# A nanobody against the corrinoid adenosyltransferase MMAB

The surface of MMAB that this nanobody covered consisted of helices bearing acidic, basic and aromatic side chains, beside a largely hydrophobic loop. All structures and changes in binding described here came from computation, and none was measured.

Target sequence: MKIYTKTGDKGTSALFSGERRPKNDEVFEALGTTDELTSHLGLAREYCDEQNNGLSEKLEKIQCLLQDIGSNIATPRGHSNDARKARTTFDEDGGLVAELEKWIDDMDETLPPLKNFILPSGGRAASSLHIARSVCRRAERRVHPLIDKDDADSTTGKYLNRLSDFLFNAARYAAQKEGKEEVIYKKQKAGSNQ

Starting nanobody: EVQLVESGGGLVQTGGSLRLSCTASGSISKFLFMGWYRQVPGTQYELVAGILSSRRTYYEDSVKGRFTISRDNAKNTLYLQMNSLKPEDTGMYYCAGLSGGGVYLSWGQGTQVTVSS

In silico complex, binder last:
């Protein structure tokens, strides 16, 4: 198969179901944001490997799971046959979300208490993880319309929601492991004429 | 943006108790972290107590055993039960939270706690 098909040049694209839709369809917005997320995680992994901060294997697994989420999204449940739906079901037993929760809790045990709010910072690995965190939140918002229509598994939204919490902790963990200081938020006083 | 409003501050004698409430204009279940901060002399804010979405809690050493943080997601309210209050607990207490994995930082306007000797 060619990497390009030129059918996308007409403002439409194909789903895994074979259905074609406008490129601005909610499905393609969700897929595009998920693709952006895993791309940022790929960059974050490069920095994590360079610093040997211990996050790379978890992030790689997450990227694989984001491909699985993409397959679920690309197979609208209301417009796909049962075989395609069965092959693309995501996290039926909740075990993947539970794994994220365990990883979050493990990092919480080793992280210092959050005595100050921080700005996104803490070195390149941490900063890349904060970018991925923000994109992850957008991915969750893009998936929810599909979940509301029962076209995507609700577990995809649950996973993305928990993933943003994981990425926040991972960014702090990376900064700690690399000995990087995080920038402290200082509440600003409003001017008298603002 | 979720707005936070504190209440329950006031004047209390040493050894007394207060319960602070922080009511949110929207769901607090999505907050990664919520906490009570107090302003020490000057411009510094210090975290007094915090609670994560996992329900794990943090307490500053000087308040451990005396203060209890809790959240009620059904009422969209964060609480701080303050017992055995001391004059050094005097300050402006703020409710704050990070929602959406740290994207939205919300602060309340504060509630004054004054502990008299």
């Amino acid at each position: 198969m060619k990497i390009y098909t030129k059918t996308g040049d007409k403002g439409t694209s194909a789903l895994f179901s074979g259905e074609r839709r406008p490129k601005n369809d909610e499905v393609f917005e969700a897929l595009g944001t998920t693709d952006e997320l895993t791309s940022h995680l790929g960059l974050a992994r490069e920095y994590c490997d360079e610093q040997n901060n211990g996050l790379s294997e978890k992030l790689e697994k997450i990227q694989c799971l984001l491909q699985d989420i993409g397959s679920n999204i690309a197979t609208p449940r209301g417009h796909s046959n049962d075989a395609r739906k069965a092959r693309t079901t995501f996290d039926e037993d909740g075990g993947l979300v539970a794994e994220l929760e365990k990883w979050i809790d493990d990092m919480d045990e080793t992280l210092p208490p959050l005595k100050n709010f921080i700005l996104p910072s803490g070195g390149r690995a941490a900063s890349s993880l904060h970018i991925a965190r923000s994109v992850c939140r957008r991915a969750e918002r893009r998936v929810h319309p599909l979940i509301d229509k029962d076209d995507a598994d609700s577990t995809t939204g649950k996973y993305l929601n928990r993933l943003s919490d994981f990425l926040f902790n991972a960014a702090r963990y990376a900064a700690q492991k690399e000995g990087k200081e995080e920038v402290i938020y200082k509440k600003q006083k409003a001017g008298s004429n603002q | 943006e979720v707005q936070l409003v504190e209440s329950g501050g006031g004047l209390v004698q040493t050894g007394g108790s207060l319960r602070l409430s922080c009511t949110a204009s929207g769901s607090i279940s999505k907050f990664l972290f919520m906490g009570w901060y107090r302003q020490v002399p000057g411009t510094q804010y210090e975290l007094v107590a915090g609670i994560l979405s996992s329900r794990r809690t943090y307490y500053e050493d000087s308040v451990k055993g005396r203060f209890t943080i809790s959240r009620d997601n059904a009422k969209n309210t964060l609480y701080l039960q303050m017992n055995s209050l001391k004059p050094e607990d005097t300050g402006m207490y703020y409710c704050a939270g990070l929602s959406g994995g740290g994207v939205y930082l919300s602060w309340g306007q504060g509630t004054q706690v004054t502990v008299s000797s």

Numbering runs sequentially along each chain, without an antibody scheme. Every mutation was in the binder, and each mutant was made from and compared with the incumbent, the best design up to that point.

## Y58N + S99R

After Y58N + S99R, the binder showed a predicted loss in affinity. Tyr58 in CDR2 had rested against target Pro113 and Lys115, while Ser99 in CDR3 grazed target Arg137. The mutant could not be placed reliably, so its contacts were unknown. Losing the ring or bringing two arginines together may have hurt.

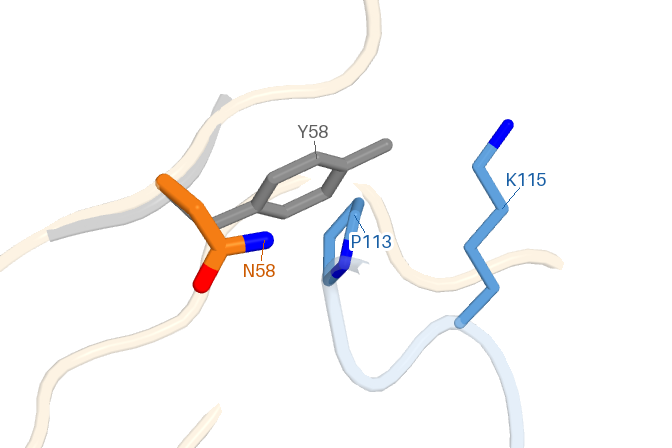
Y58N laid onto the earlier pose near target Pro113 and Lys115, with the old side chain gray, the new one orange and target residues blue. The close-ups each come from a single predicted structure, whose polar contacts are dashed; some don't hold up in repeat predictions, and the text doesn't count them.

## G100A + G101S

G100A + G101S yielded a looser binder in the model. The backbones of these CDR3 glycines had hydrogen-bonded to target Arg137 and Arg133, respectively. No dependable pose emerged, perhaps because side chains restricted the loop's shape.

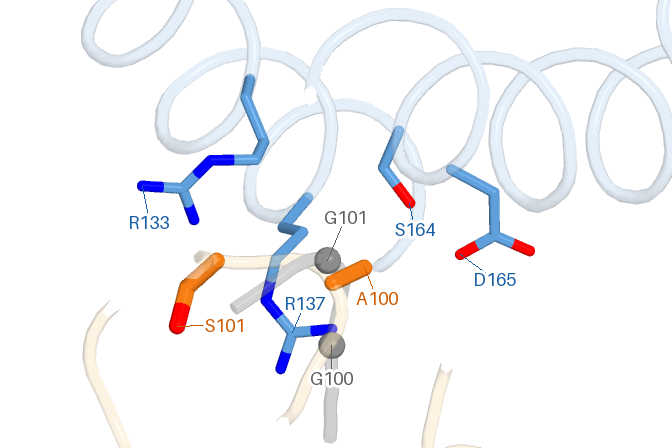
G100A + G101S laid onto the earlier pose near target Arg133, Arg137, Ser164 and Asp165.

## F33W + L105P

In silico, F33W + L105P raised affinity greatly, and the mutant became the incumbent. In CDR1, Trp33 kept the phenylalanine's contacts with target Leu114 and Phe117 and also reached Pro113. In CDR3, Pro105 held target Phe117 but gave up Tyr185. Binder Tyr37 gained a hydrogen bond to the target's Leu114 backbone, and binder Val103 met target Pro120. The broader indole plausibly covered the hydrophobic loop better, though neither mutation was tested alone.

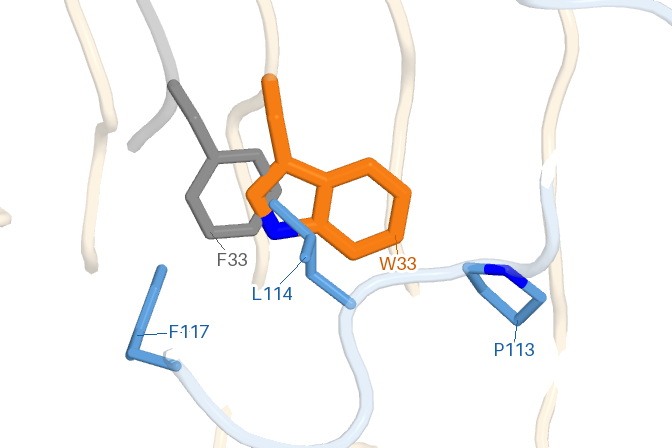
F33W beside target Pro113, Leu114 and Phe117.

## L52S

L52S was predicted to enhance affinity and was carried forward. Leu52 in CDR2 had lain against target Asp108, whereas serine hydrogen-bonded to it. Binder Ser54 also bonded to Asp108, and binder Arg56 to the target's Glu109 backbone. A small hydroxyl probably suited the carboxylate better than a hydrocarbon did.

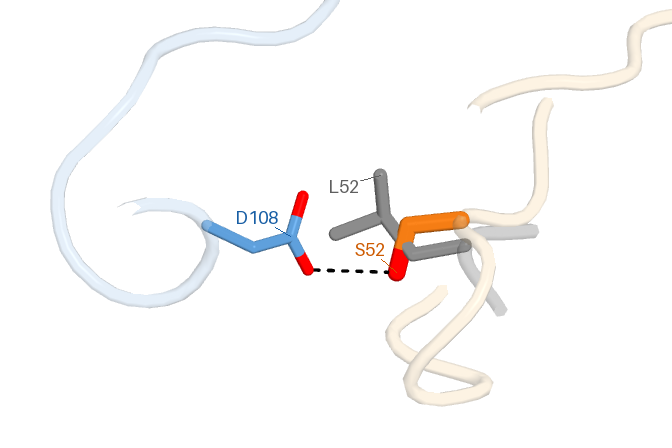
L52S beside target Asp108.

## L98I

For the L98I mutant, computed affinity stayed about level, so the incumbent stood. In CDR3, isoleucine kept the leucine's contact with target Phe168 and added Phe117. Binder Gly100 traded backbone bonds to target Arg137 and Ser164 for Arg133 and Asp165, while binder Gly101 lost Asp165. These gains and losses may have cancelled.

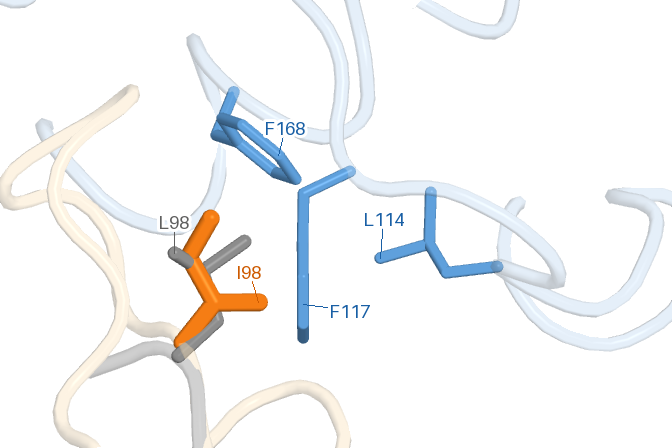
L98I among target Leu114, Phe117 and Phe168.

## K30G + V103G + P105I

After K30G + V103G + P105I, predicted affinity roughly matched the incumbent's, and the mutations were dropped. Gly30 in CDR1 lost the lysine's faint contact with target Asp165. Gly103 in CDR3 gave up target Pro120 and Phe168 and only brushed Arg133. Ile105 added target Tyr185 to Phe117, and binder Tyr104 met target Arg137, possibly making up the loss.

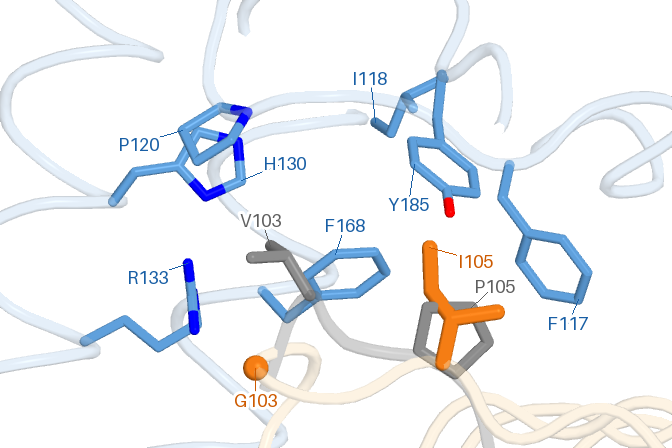
V103G + P105I with target residues including Phe117, Pro120, Phe168 and Tyr185.

## L32I

L32I yielded a binder modelled as about equivalent and was not kept. Both isomers sat against target Asp165 and Phe168, suggesting that branching mattered little at this CDR1 position.

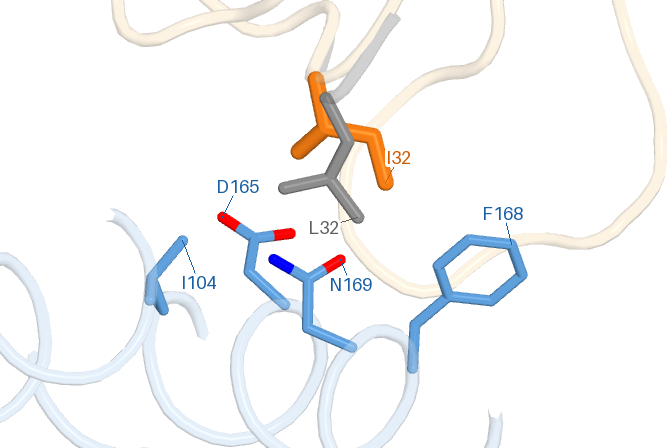
L32I near target Ile104, Asp165, Phe168 and Asn169.

## R56S + G101A

In silico, R56S + G101A lowered affinity. Arg56 in CDR2 had hydrogen-bonded to the backbone of target Asp108 and Glu109, but the short serine scarcely reached Asp108. Ala101 leaned on target Arg137 and lost the glycine's backbone bonds to Arg133 and Asp165, which passed to binder Gly100 in place of its own. Either mutation could have been responsible.

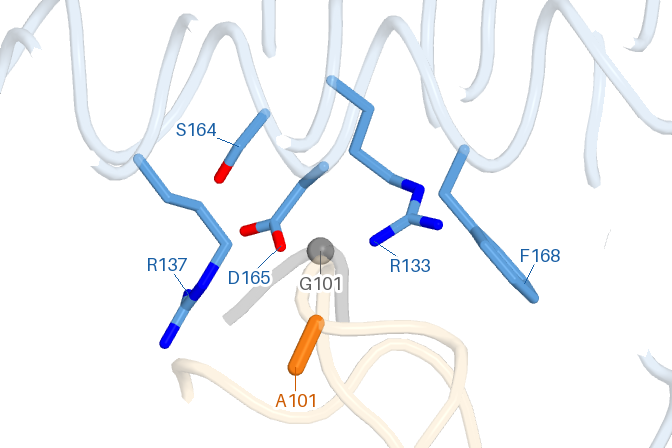
G101A near target Arg133, Arg137, Ser164, Asp165 and Phe168.

## K30R + W33F + P105L

K30R + W33F + P105L was predicted to reduce affinity. Arg30 formed a salt bridge with target Asp165 but lay against the like-charged Arg162. Phe33 retained target Leu114 while losing Pro113 and Phe117, and Leu105 met Phe117 as proline had. Undoing the earlier F33W + L105P pair was a likely cause.

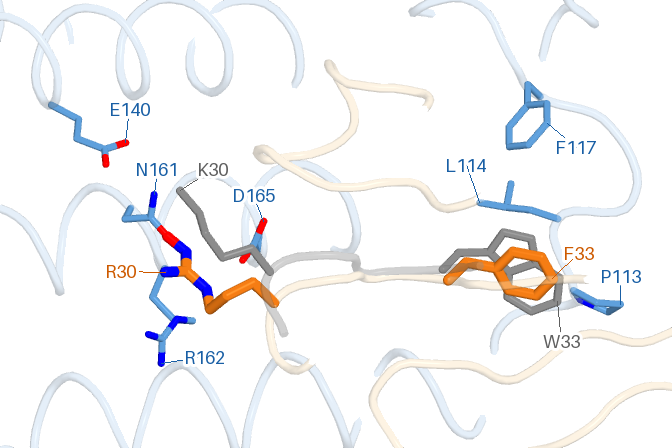
W33F + K30R with target residues including Pro113, Leu114, Phe117, Arg162 and Asp165.

## A96S + G101L

For the A96S + G101L mutant, computed affinity fell. Ser96 in CDR3 still touched target Phe117, now setting a polar group by the ring. Leu101 lay against target Arg137 without the glycine's backbone bonds, and binder Gly100 exchanged target Arg137 and Ser164 for Asp165. The polar group or the disturbed loop might explain the loss.

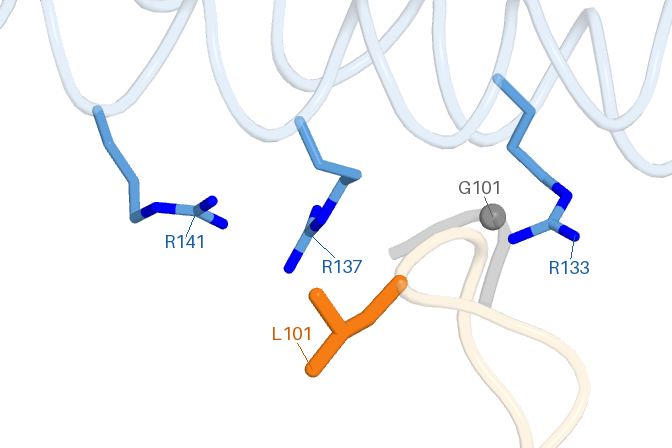
G101L near target Arg133, Arg137 and Arg141, with the old binder laid onto the new pose.

## G101D

After G101D, the binder showed approximate parity in predicted affinity, and glycine was retained. Asp101 lost the backbone bonds to target Arg133 and Asp165 but made one to Arg137 and rested against it. Binder Gly100 again shifted to target Asp165. Glycine was thus replaceable here, perhaps because an acid suited the neighboring arginines.

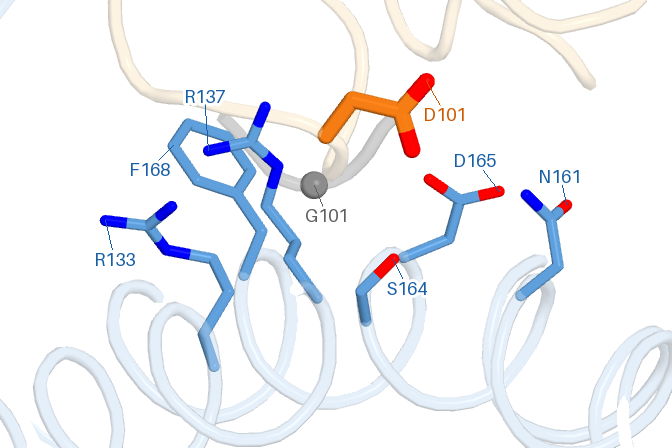
G101D with target residues including Arg133, Arg137 and Asp165.

## W33F + Y58E + G102E

W33F + Y58E + G102E yielded a far looser binder in the model. Phe33 lost target Pro113, Glu58 lost target Lys115, and binder Tyr37 no longer bonded to the target's Leu114 backbone. In CDR3, Glu102 replaced glancing contacts with a salt bridge to target Arg137, which apparently could not offset the reduced aromatic cover of the loop.

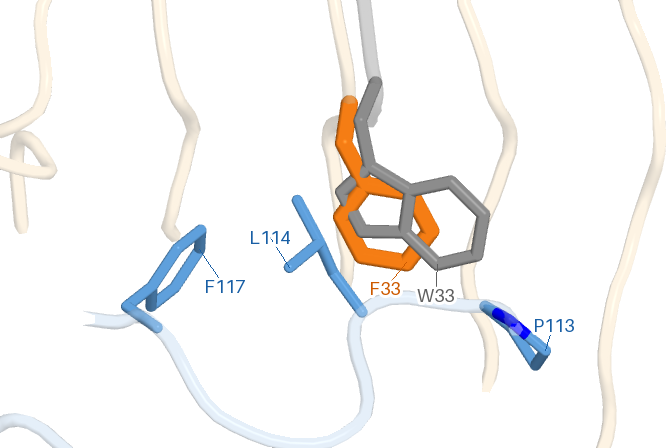
W33F beside target Pro113, Leu114 and Phe117.

## S54H + P105A

In silico, S54H + P105A lowered affinity sharply. Ser54 in CDR2 had touched target Asp105 and hydrogen-bonded to Asp108, whereas histidine bonded to Glu109 instead. Ala105 still met target Phe117. Disrupting the bonds around Asp108 may have contributed, but the contacts did not fully explain so large a loss.

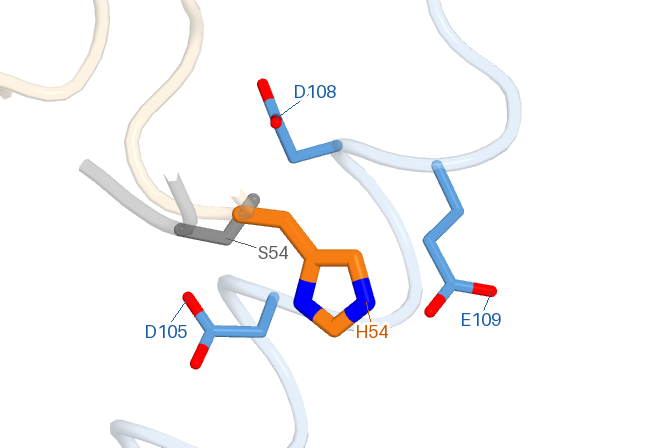
S54H near target Asp105, Asp108 and Glu109.

## K30R + R56K + V103M

K30R + R56K + V103M was predicted to enhance affinity and became the incumbent. Val103 had touched target Pro120 and Phe168, and methionine also reached Ile118, Leu119, His130 and Arg133. Arg30 hydrogen-bonded to target Asn161, though it remained near Arg162. Lys56 kept the bond to the target's Glu109 backbone but lost that to Asp108. Flexible methionine filling a pocket was a plausible source of the gain, although it was not isolated.

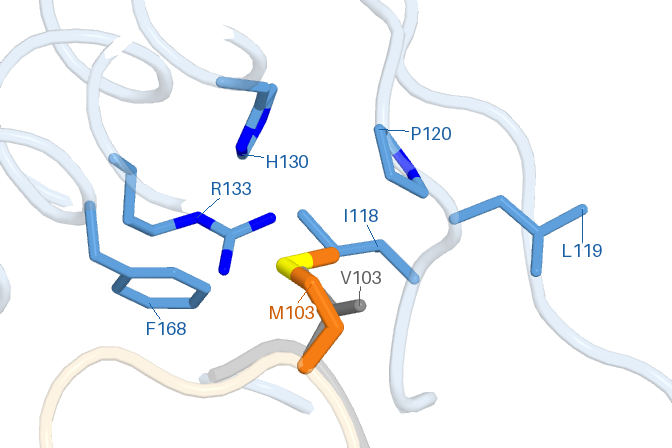
V103M among target Ile118, Leu119, Pro120, His130, Arg133 and Phe168.

## A96F + M103H

For the A96F + M103H mutant, computed affinity dropped. Of the methionine's partners, the rigid, polar His103 kept only target Pro120. Phe96 still met target Phe117, but binder Trp33 lost that contact, possibly through crowding. New hydrogen bonds from CDR1 and CDR2 apparently did not compensate.

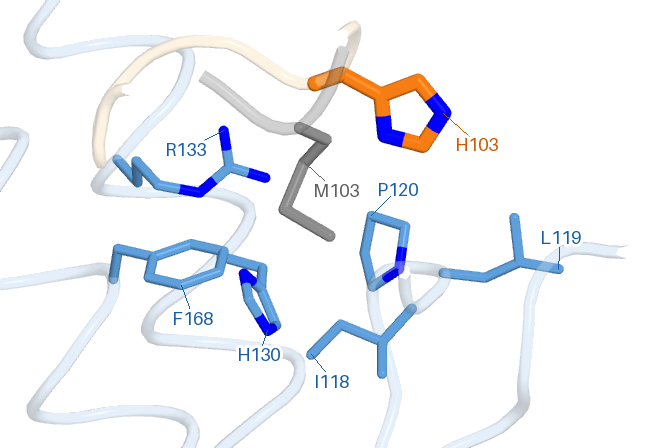
M103H near target Ile118, Leu119, Pro120, His130, Arg133 and Phe168.

## W33F + M103L

After W33F + M103L, the binder showed a predicted loss in affinity. Phe33 held only target Leu114, and the branched Leu103 only target Pro120 and Arg133. Binder Ala96 also lost target Phe117. Both sites were less well covered, so either could have caused the decline.

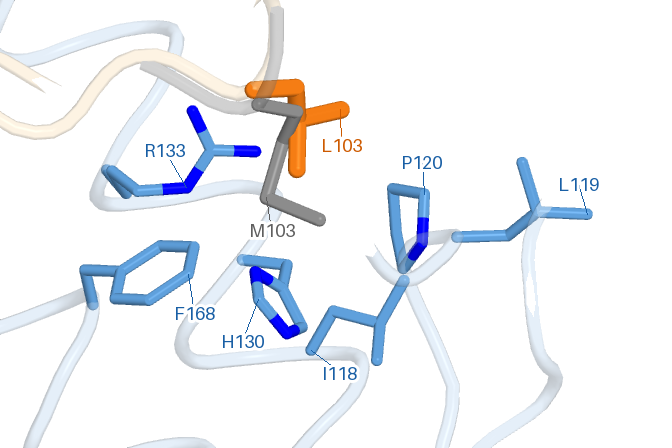
M103L near target Ile118, Leu119, Pro120, His130, Arg133 and Phe168.

## L98I, revisited

L98I, applied to the newer incumbent, yielded a binder modelled as roughly equivalent and was not adopted. Isoleucine again added target Phe117 to Phe168, and binder Gly100 gained a backbone bond to target Asp165. Added contacts alone did not ensure a predicted gain.

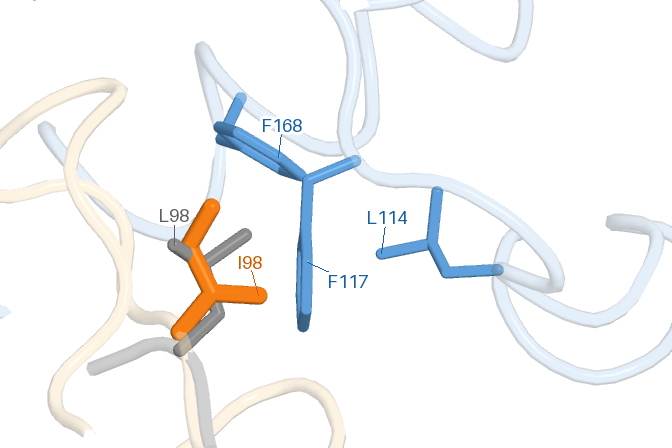
L98I among target Leu114, Phe117 and Phe168.

## The resulting design

The best design carried K30R + F33W + L52S + R56K + V103M + L105P. It was predicted to bind far better than the starting nanobody, with a confidently modelled interface.

Final nanobody: EVQLVESGGGLVQTGGSLRLSCTASGSISRFLWMGWYRQVPGTQYELVAGISSSRKTYYEDSVKGRFTISRDNAKNTLYLQMNSLKPEDTGMYYCAGLSGGGMYPSWGQGTQVTVSS

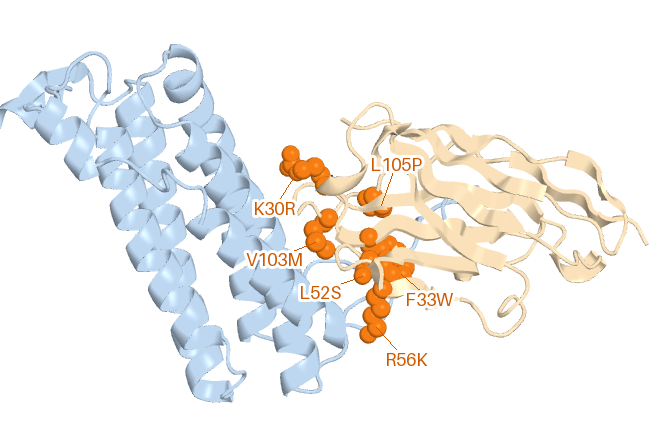
The whole final complex, with the target pale blue, the binder pale orange and side chains that differ from the start as orange spheres.

## What this target wants from a binder

The predictions favored broad aromatic cover of the target loop from Pro113 to Phe117, supplied by binder Trp33, Tyr37 and Tyr58. They also favored a long, flexible hydrophobic residue such as methionine at binder position 103, between target Pro120, His130 and Phe168. Opposite the acidic Asp108 and Glu109, they favored small hydroxyls at binder positions 52 and 54 and a long basic side chain at 56.

Binder Gly100 and Gly101 offered backbone bonds to target Arg133, Arg137, Ser164 and Asp165, though aspartate was tolerated at 101. Leucine and isoleucine served about equally at binder positions 32 and 98.

The predictions argued against shrinking binder Trp33, replacing Tyr58 with asparagine or glutamate, enlarging Ser54, placing alanine, serine or leucine at 101, and exchanging Met103 for histidine or leucine. Each of these was tested only alongside other mutations, so the warnings remain inferences.